# Redesigning a minibinder for a DUF6894 protein

The target is a DUF6894 domain-containing protein from Methylobacterium nodulans.

Target sequence: MTDHIGRPFRAGPVMRTVGSSVAQRFYFDLTDGFTTIRDNEGVEAEDLADAVKQAEAALEEMRAAGELADFEEGWRLVIRTGADANLATIPIV

Starting binder sequence: MPASRASVAYRIRRMMFEHLLSDFDPGDPDAIRFRRLLERAADEAERGYVYRHARRFLLERRRRRQ

A model of the two together, with the target as the first chain:
């Protein structure tokens, strides 16, 4: 053991804190440019690409089930974090 | 066991339903009944069916009140 440097010379293992390095919360607002329905709960995803993938899968499932049939053109899903910056936009169609 | 509330499909369905309900009285009996049906739904497919049916019913009822 002893000996390798040892140690603790560095702050030991980096098991420092449980940062949510694995997940970030993304919000999925619905809008047609005039009406916006804001998502107040969000869903966790690893990053934006993962959030987009989850949203696309959800919309495809809902389209196949006919759940989106009553949406007019112009409606879209907007992905953001807690800030208001629009990070991605996916048409509902 | 808690319902799977982590899915984006669940979020979208719930957002659409609650937005529709914002035009109804909080104690509206039909709105209460549909919320109960959604709570008792067995899976996401049944929940999606109930959301779609509830939406069409409530929109039609709103039109008849006009």
């Amino acid at each position: 053991m002893t000996d390798h440097i040892g140690r603790p010379f560095r702050a030991g293992p980096v098991m420092r804190t449980v940062g949510s390095s694995v997940a970030q919360r993304f919000y999925f607002d619905l809008t047609d440019g005039f009406t916006t329905i804001r998502d107040n709960e969000g869903v966790e995803a690893e990053d934006l690409a993962d959030a987009v993938k989850q949203a696309e899968a959800a919309l495809e499932e809902m389209r196949a089930a006919g759940e989106l049939a009553d949406f007019e053109e112009g409606w879209r899903l907007v992905i953001r974090t807690g800030a208001d910056a629009n990070l991605a936009t996916i048409p509902i169609v | 066991m808690p319902a799977s509330r982590a899915s984006v499909a669940y979020r979208i369905r719930r957002m659409m339903f609650e937005h529709l309900l914002s035009d109804f009285d909080p104690g509206d009996p039909d709105a209460i009944r549909f919320r109960r049906l959604l709570e008792r739904a067995a899976d996401e497919a049944e929940r999606g069916y109930v959301y779609r049916h509830a939406r069409r019913f409530l929109l039609e009822r709103r039109r008849r009140r006009q």

All structures and outcomes here come from computation, not from experiment.

## Round 1: arginine 11 to tyrosine, methionine 16 to arginine

Would these two substitutions in the binder's first helix strengthen its grip on the target? No, they weaken the predicted grip.

Arg11 forms salt bridges with the target's Asp39 and Glu41. Tyrosine hydrogen-bonds to that patch but cannot pair with its charge. Arg16 still rests against the target's Phe71, bringing a charge where methionine was nonpolar. Either change could be responsible, and neither is kept.

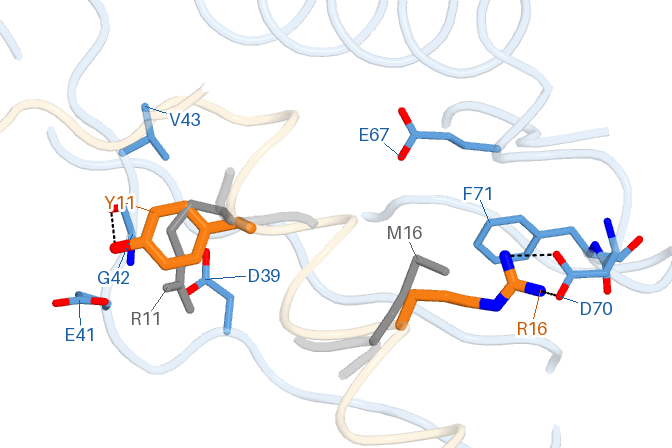
Arginine 11 to tyrosine and methionine 16 to arginine, old side chains gray and new ones orange, with target residues including Asp39, Glu41 and Phe71 in blue. In every panel, a dashed line is a polar contact in that particular model; the text goes by what most predictions agree on, which may be fewer bonds.

## Round 2: arginine 13 to glycine

Is binding gained or reduced with glycine at position 13? Reduced, in the prediction.

Arg13 pairs with the target's Glu61 and Glu67 and lies against its Met62. Glycine keeps none of these contacts, and the binder shifts. The lost salt bridges probably matter, as may glycine's tendency to loosen a helix.

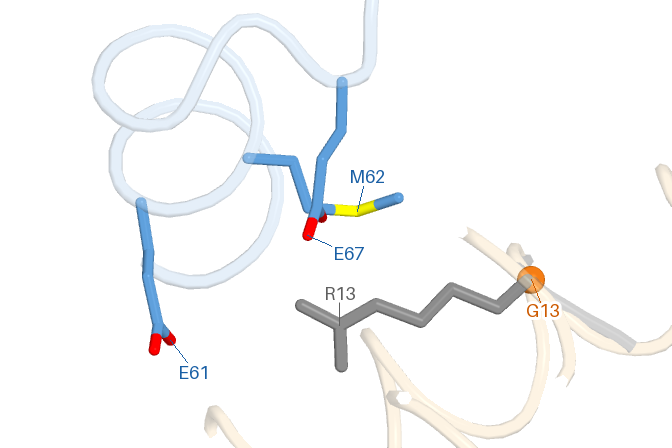
Arginine 13 to glycine, with the target's Glu61, Met62 and Glu67.

## Round 3: valine 8 to isoleucine, arginine 55 to phenylalanine

Is the interaction likely to be reinforced by this pair? No, it is predicted to stay much as it is, so the starting design stands.

Ile8 touches the same target residues as valine: Phe28, Val43, Gln54, Ala55 and Ala58. On the binder's third helix, Phe55 trades a salt bridge with the target's Asp70 for packing against that residue and Phe71. Gains and losses may cancel.

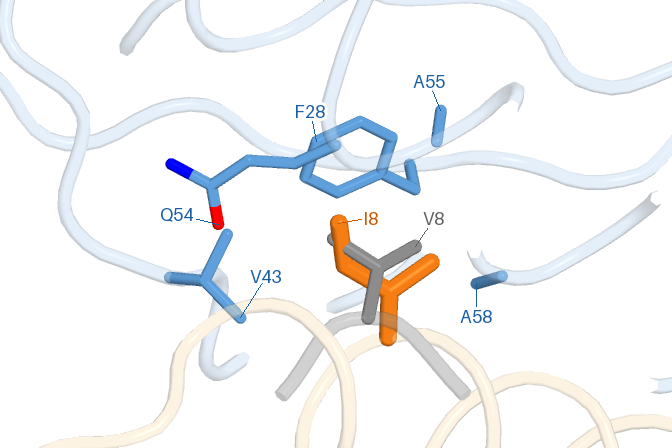
Valine 8 to isoleucine, with the target's Phe28, Val43 and Ala58.

## Round 4: alanine 6 to glycine, serine 7 to tyrosine, valine 8 to methionine, arginine 13 to tyrosine

Would these four first-helix substitutions tighten the binder's hold? No, the modelled hold is weaker.

Gly6 remains peripheral, Tyr7 hydrogen-bonds to the target's Glu41, and Met8 loses the target's Val43 as the binder shifts. Tyr13 replaces two salt bridges with a hydrogen bond to the target's Glu67. That loss of charge echoes round 2, though it is not isolated here.

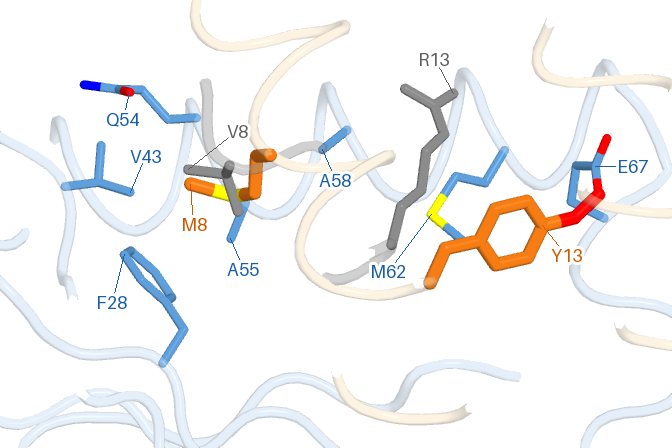
Valine 8 to methionine and arginine 13 to tyrosine, with the target's Phe28, Met62 and Glu67.

## Round 5: methionine 15 to tryptophan, arginine 56 to asparagine

Is binding gained or reduced with these two substitutions? Predicted binding is reduced, and the binder's placement becomes uncertain.

Met15 lies across the target's Phe28, Leu30, Ile37 and their neighbours, while the binder's Arg56 pairs with the target's Asp70. Tryptophan may be too bulky, or the charge may be missed, but there are no reliable new contacts to decide between them.

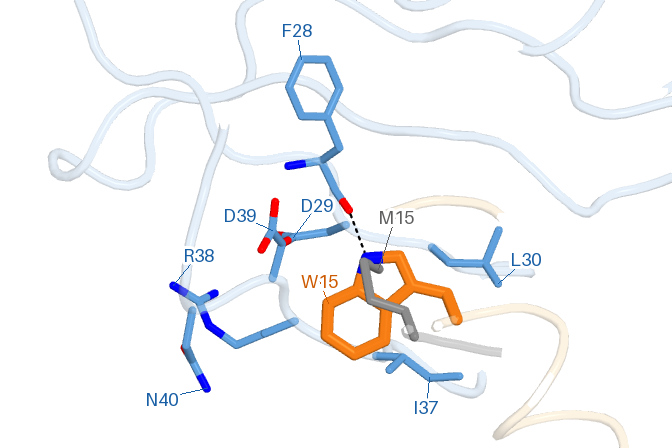
Methionine 15 to tryptophan, with the target's Phe28, Leu30 and Ile37.

## Round 6: methionine 15 to histidine

Is the interaction likely to be reinforced by histidine at position 15? No, the prediction leaves it about the same, and methionine stays.

His15 preserves packing with the target's Leu30, Ile37 and Asp39 and hydrogen-bonds to the backbone of its Phe28. This partly polar site seems to accept a medium-sized replacement that covers similar ground.

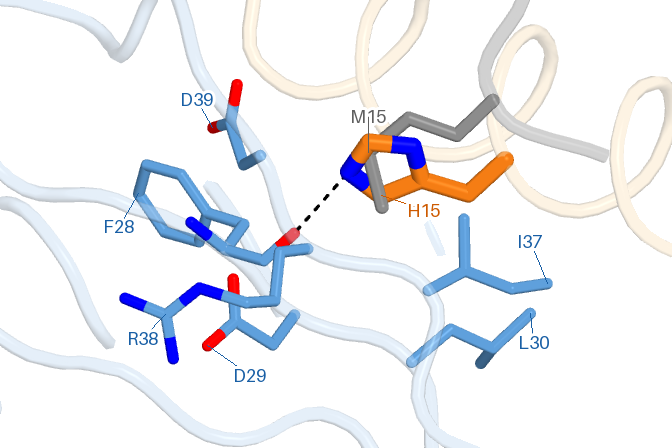
Methionine 15 to histidine, with the target's Phe28, Leu30, Ile37 and Asp39.

## Round 7: valine 8 to lysine

Would lysine at position 8 strengthen the grip? No, the computed grip is far weaker, with no dependable bound arrangement.

Val8 occupies a mostly nonpolar pocket between the target's Phe28 and the helix carrying its Ala55 and Ala58. Burying a long, charged side chain there probably costs too much, because the charge must shed its surrounding water.

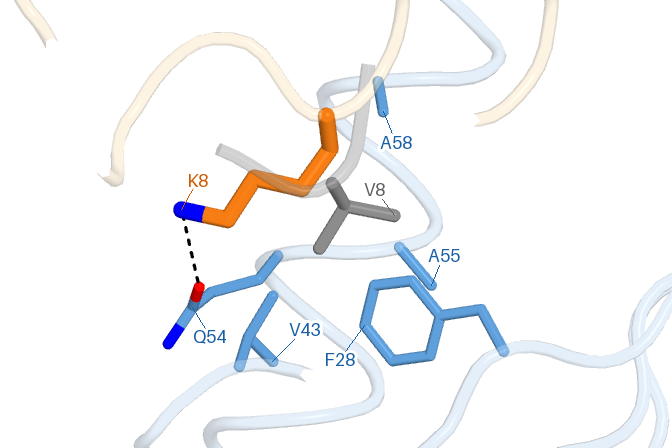
Valine 8 to lysine, with the target's Phe28, Ala55 and Ala58.

## Round 8: alanine 6 to leucine, arginine 55 to histidine

Is binding gained or reduced with this pair? Neither; predicted binding is essentially unchanged, and the pair is dropped.

Leu6, like alanine, only grazes the target's Val43. His55 gives up the salt bridge to the target's Asp70. As in round 3, that bridge appears dispensable in the starting design.

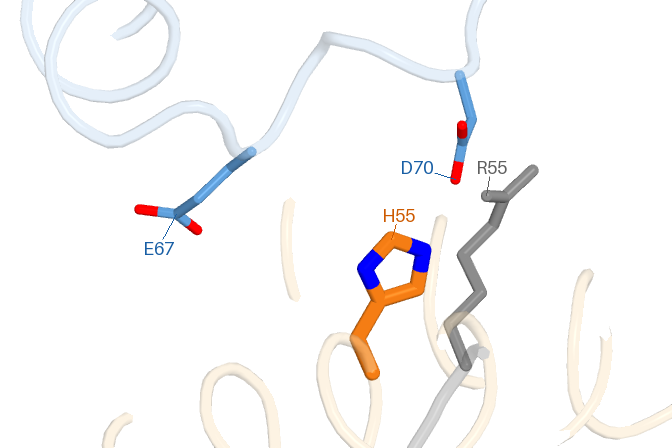
Arginine 55 to histidine, with the target's Glu67 and Asp70.

## Round 9: valine 8 to arginine, arginine 56 to lysine

Is the interaction likely to be reinforced by these substitutions? No, it is predicted to be severely undermined, and the binder cannot be placed reliably.

Lys56 retains the positive charge that paired with the target's Asp70, whereas Arg8 brings charge and bulk to valine's pocket. Given round 7, position 8 is the likelier cause.

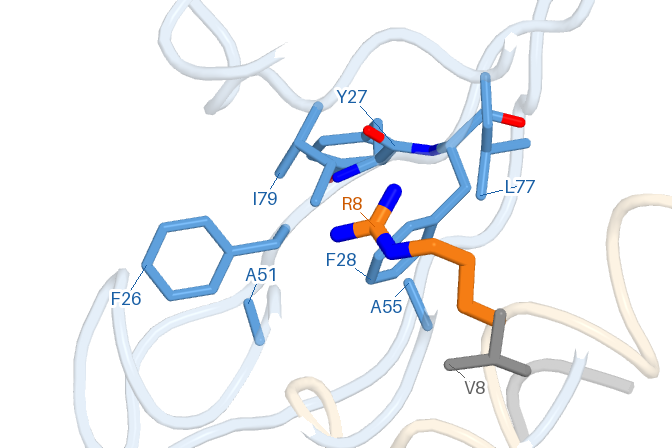
Valine 8 to arginine, laid onto the earlier design's pose, with the target's Phe28, Ala55 and Leu77.

## Round 10: isoleucine 12 to leucine

Would leucine at position 12 strengthen how the binder grips the target? Yes, it greatly strengthens predicted binding, and this becomes the best design so far.

Ile12, in the first helix, contacts the target's Met62 and Leu77. Leucine keeps both and also reaches the target's Leu30, while the binder's Met16 gains contact with the target's Met62. The two side chains are the same size, but leucine branches farther from the backbone, which probably suits both this hydrophobic hollow and the helix.

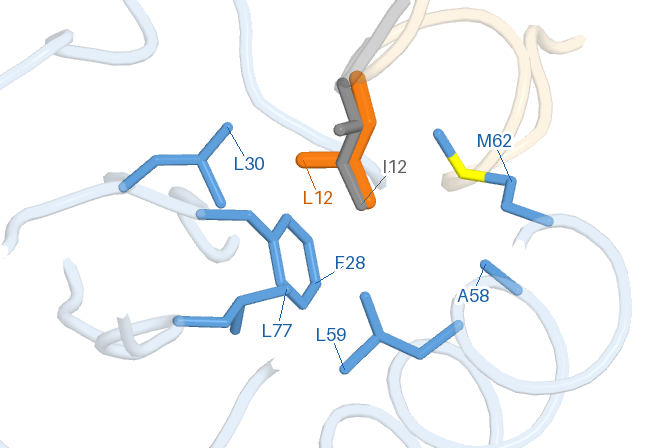
Isoleucine 12 to leucine, with the target's Leu30, Met62 and Leu77.

## Round 11: alanine 9 to lysine, methionine 15 to glycine, glutamate 44 to aspartate, leucine 59 to glycine

Is binding gained or reduced with these four binder substitutions? Sharply reduced, by the prediction.

Lys9 pairs with the target's Glu61, which the binder's Arg13 releases. Gly15 only brushes the target's Leu30 and Ile37, and Gly59 loses the target's Asp70. Binder position 44 makes no lasting contact either way. The two glycines plausibly cost both packing and helix stability, though their share is unknown.

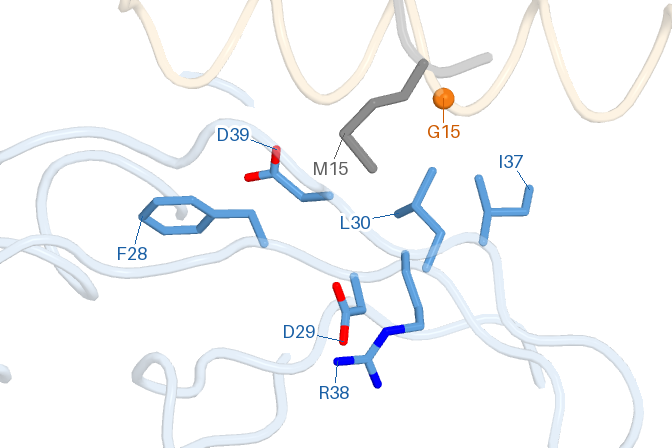
Methionine 15 to glycine, with the target's Leu30, Ile37 and Asp39.

## Round 12: glycine 48 to alanine, arginine 52 to isoleucine

Is the interaction likely to be reinforced by this third-helix pair? Yes, it is reinforced in the model, and both substitutions carry forward.

Ile52 leans on the target's Glu67 as arginine did, and position 48 stays clear of the target. The contacts do little to explain the gain. Alanine may steady the helix better than glycine.

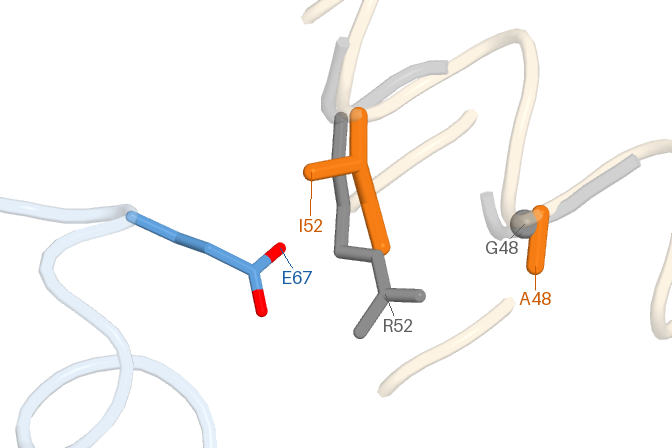
Arginine 52 to isoleucine and glycine 48 to alanine, with the target's Glu67.

## Round 13: alanine 9 to lysine

Would lysine at position 9, on its own, strengthen the grip? No, the predicted grip is weaker than that of the best design so far.

Ala9 touches only the target's Ala58. Lysine adds packing with the target's Met62 and a salt bridge to its Glu61, but the binder's Arg13 loses those same contacts. The neighbours appear to compete, so the new bridge may merely replace an existing one.

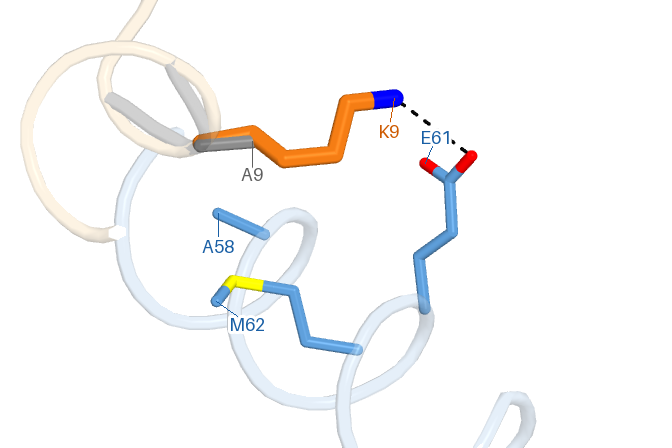
Alanine 9 to lysine, with the target's Ala58, Glu61 and Met62.

## Round 14: alanine 9 to arginine, leucine 12 to valine

Is binding gained or reduced with these two substitutions? Modelled binding is greatly reduced.

Arg9 also takes the target's Glu61 from the binder's Arg13. The shorter Val12 loses the target's Leu30 and Leu77, both on strands, and contacts only the target's helix. Lost reach at position 12 would fit round 10, although arginine may contribute too.

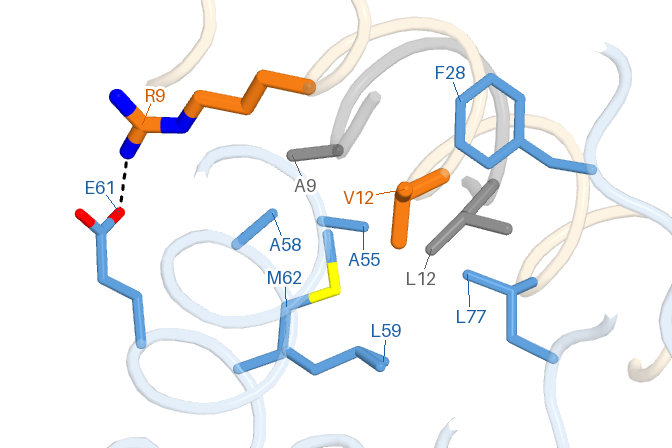
Leucine 12 to valine and alanine 9 to arginine, with the target's Glu61, Met62 and Leu77.

## Round 15: methionine 1 to serine, arginine 5 to proline, alanine 9 to lysine, tyrosine 51 to phenylalanine

Is the interaction likely to be reinforced by this set? Yes, it is predicted to be stronger, and all four join the best design so far.

Pro5 meets the target's Ala57, where arginine had no lasting contact. Nearby, the binder's Ala3 gains a backbone-to-backbone hydrogen bond with the target's Glu44 and touches its Gln54. Ser1 hardly reaches the target, and Phe51 stays away. Lys9 again displaces Arg13 from the target's Glu61.

Since lysine alone is unfavorable, the gain seems to need its companions. Proline, often comfortable at the start of a helix, may help position the preceding loop.

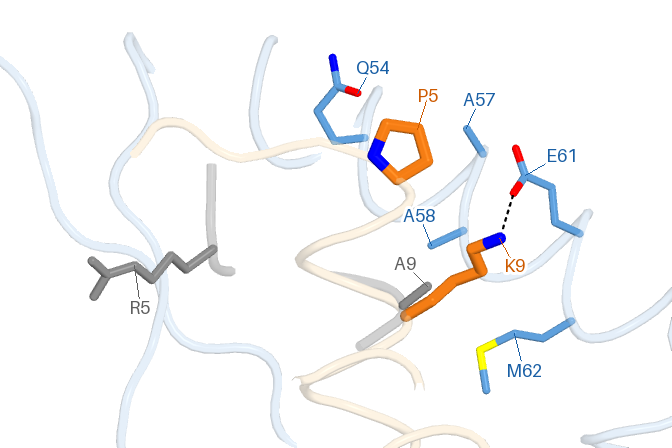
Alanine 9 to lysine and arginine 5 to proline, with the target's Gln54, Ala57 and Glu61.

## Round 16: lysine 9 to arginine, leucine 59 to glutamate

Would this pair tighten the binder's hold? No, it loosens the predicted hold.

Arg9 reproduces lysine's contacts. Glu59, however, puts a negative charge beside the target's Asp70, where leucine packed, and the binder's Arg55 loses its bridge to that aspartate. The binder's Met16 also loses some packing. Repulsion is a plausible cause, though not an isolated one.

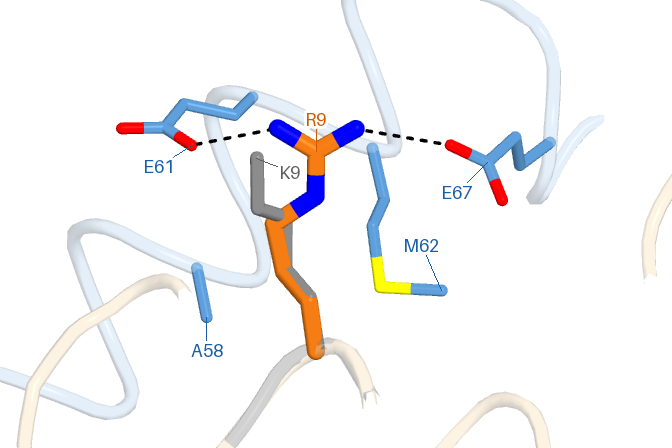
Lysine 9 to arginine, with the target's Ala58, Glu61 and Met62.

## Round 17: valine 8 to threonine, arginine 11 to asparagine, methionine 15 to leucine, histidine 19 to phenylalanine

Is binding gained or reduced with these first-helix substitutions? Predicted binding falls steeply.

Thr8 hydrogen-bonds to the target's Gln54 but brings a hydroxyl into a largely nonpolar pocket. Asn11 exchanges the salt bridge with the target's Glu41 for a hydrogen bond to its Asp39. Leu15 loses the target's Leu30 and Ile37, while Phe19 extends beyond Ile37 to the target's Leu30, Phe71 and Trp75. That added packing apparently cannot offset the other changes.

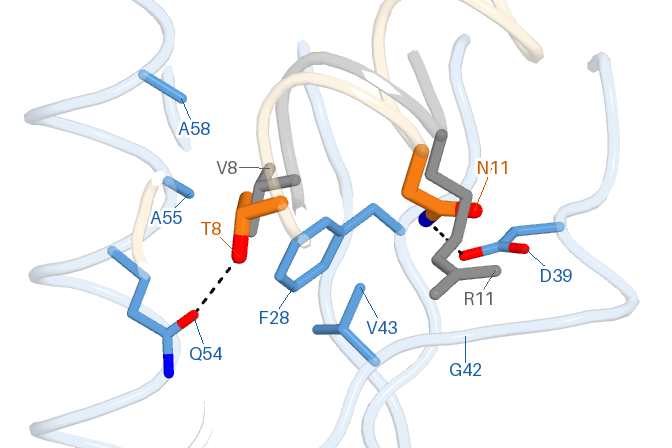
Valine 8 to threonine and arginine 11 to asparagine, with the target's Phe28, Asp39 and Gln54.

## The final design

The best design overall comes from round 15 and is predicted to bind far better than the start. It carries Leu12 from round 10, Ala48 and Ile52 from round 12, and Ser1, Pro5, Lys9 and Phe51.

Final binder sequence: SPASPASVKYRLRRMMFEHLLSDFDPGDPDAIRFRRLLERAADEAERAYVFIHARRFLLERRRRRQ

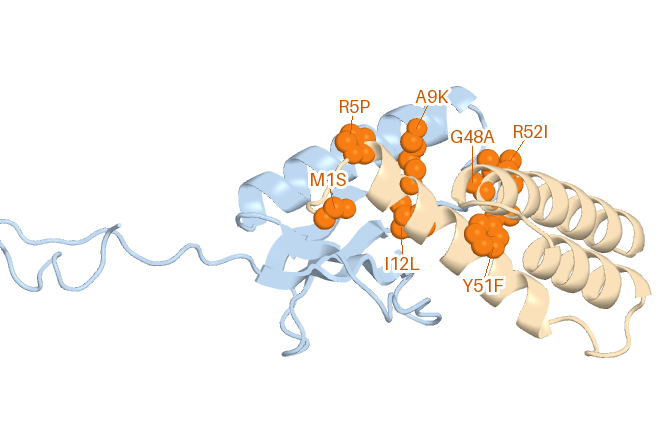
The final complex, target pale blue and binder pale orange, with side chains that differ from the start as orange spheres.

## What this target wants from a binder

The predictions favor a first helix with a well-fitted hydrophobic face. Binder position 8 suits valine or isoleucine against the target's Phe28, and position 12 prefers leucine, which spans the target's Leu30, Met62 and Leu77. Methionine at 16 extends this face, while position 15 accepts methionine or histidine.

Around that core, they favor positive charges facing the target's acids: Arg11 and Arg14 toward its Glu41, and Arg13 toward its Glu67. Lys9 is favored only in the set that includes Pro5, where the binder's opening loop meets the target's Glu44. On the third helix, Ala48 and Ile52 are favored together, and position 55 appears tolerant.

The predictions argue most clearly against a long, positively charged side chain at position 8, and also against removing Arg13. With less certainty, since these changes come in combinations, they discourage shortening position 12, uncharged residues at 11, glycine or tryptophan at 15, and a negative charge beside the target's Asp70.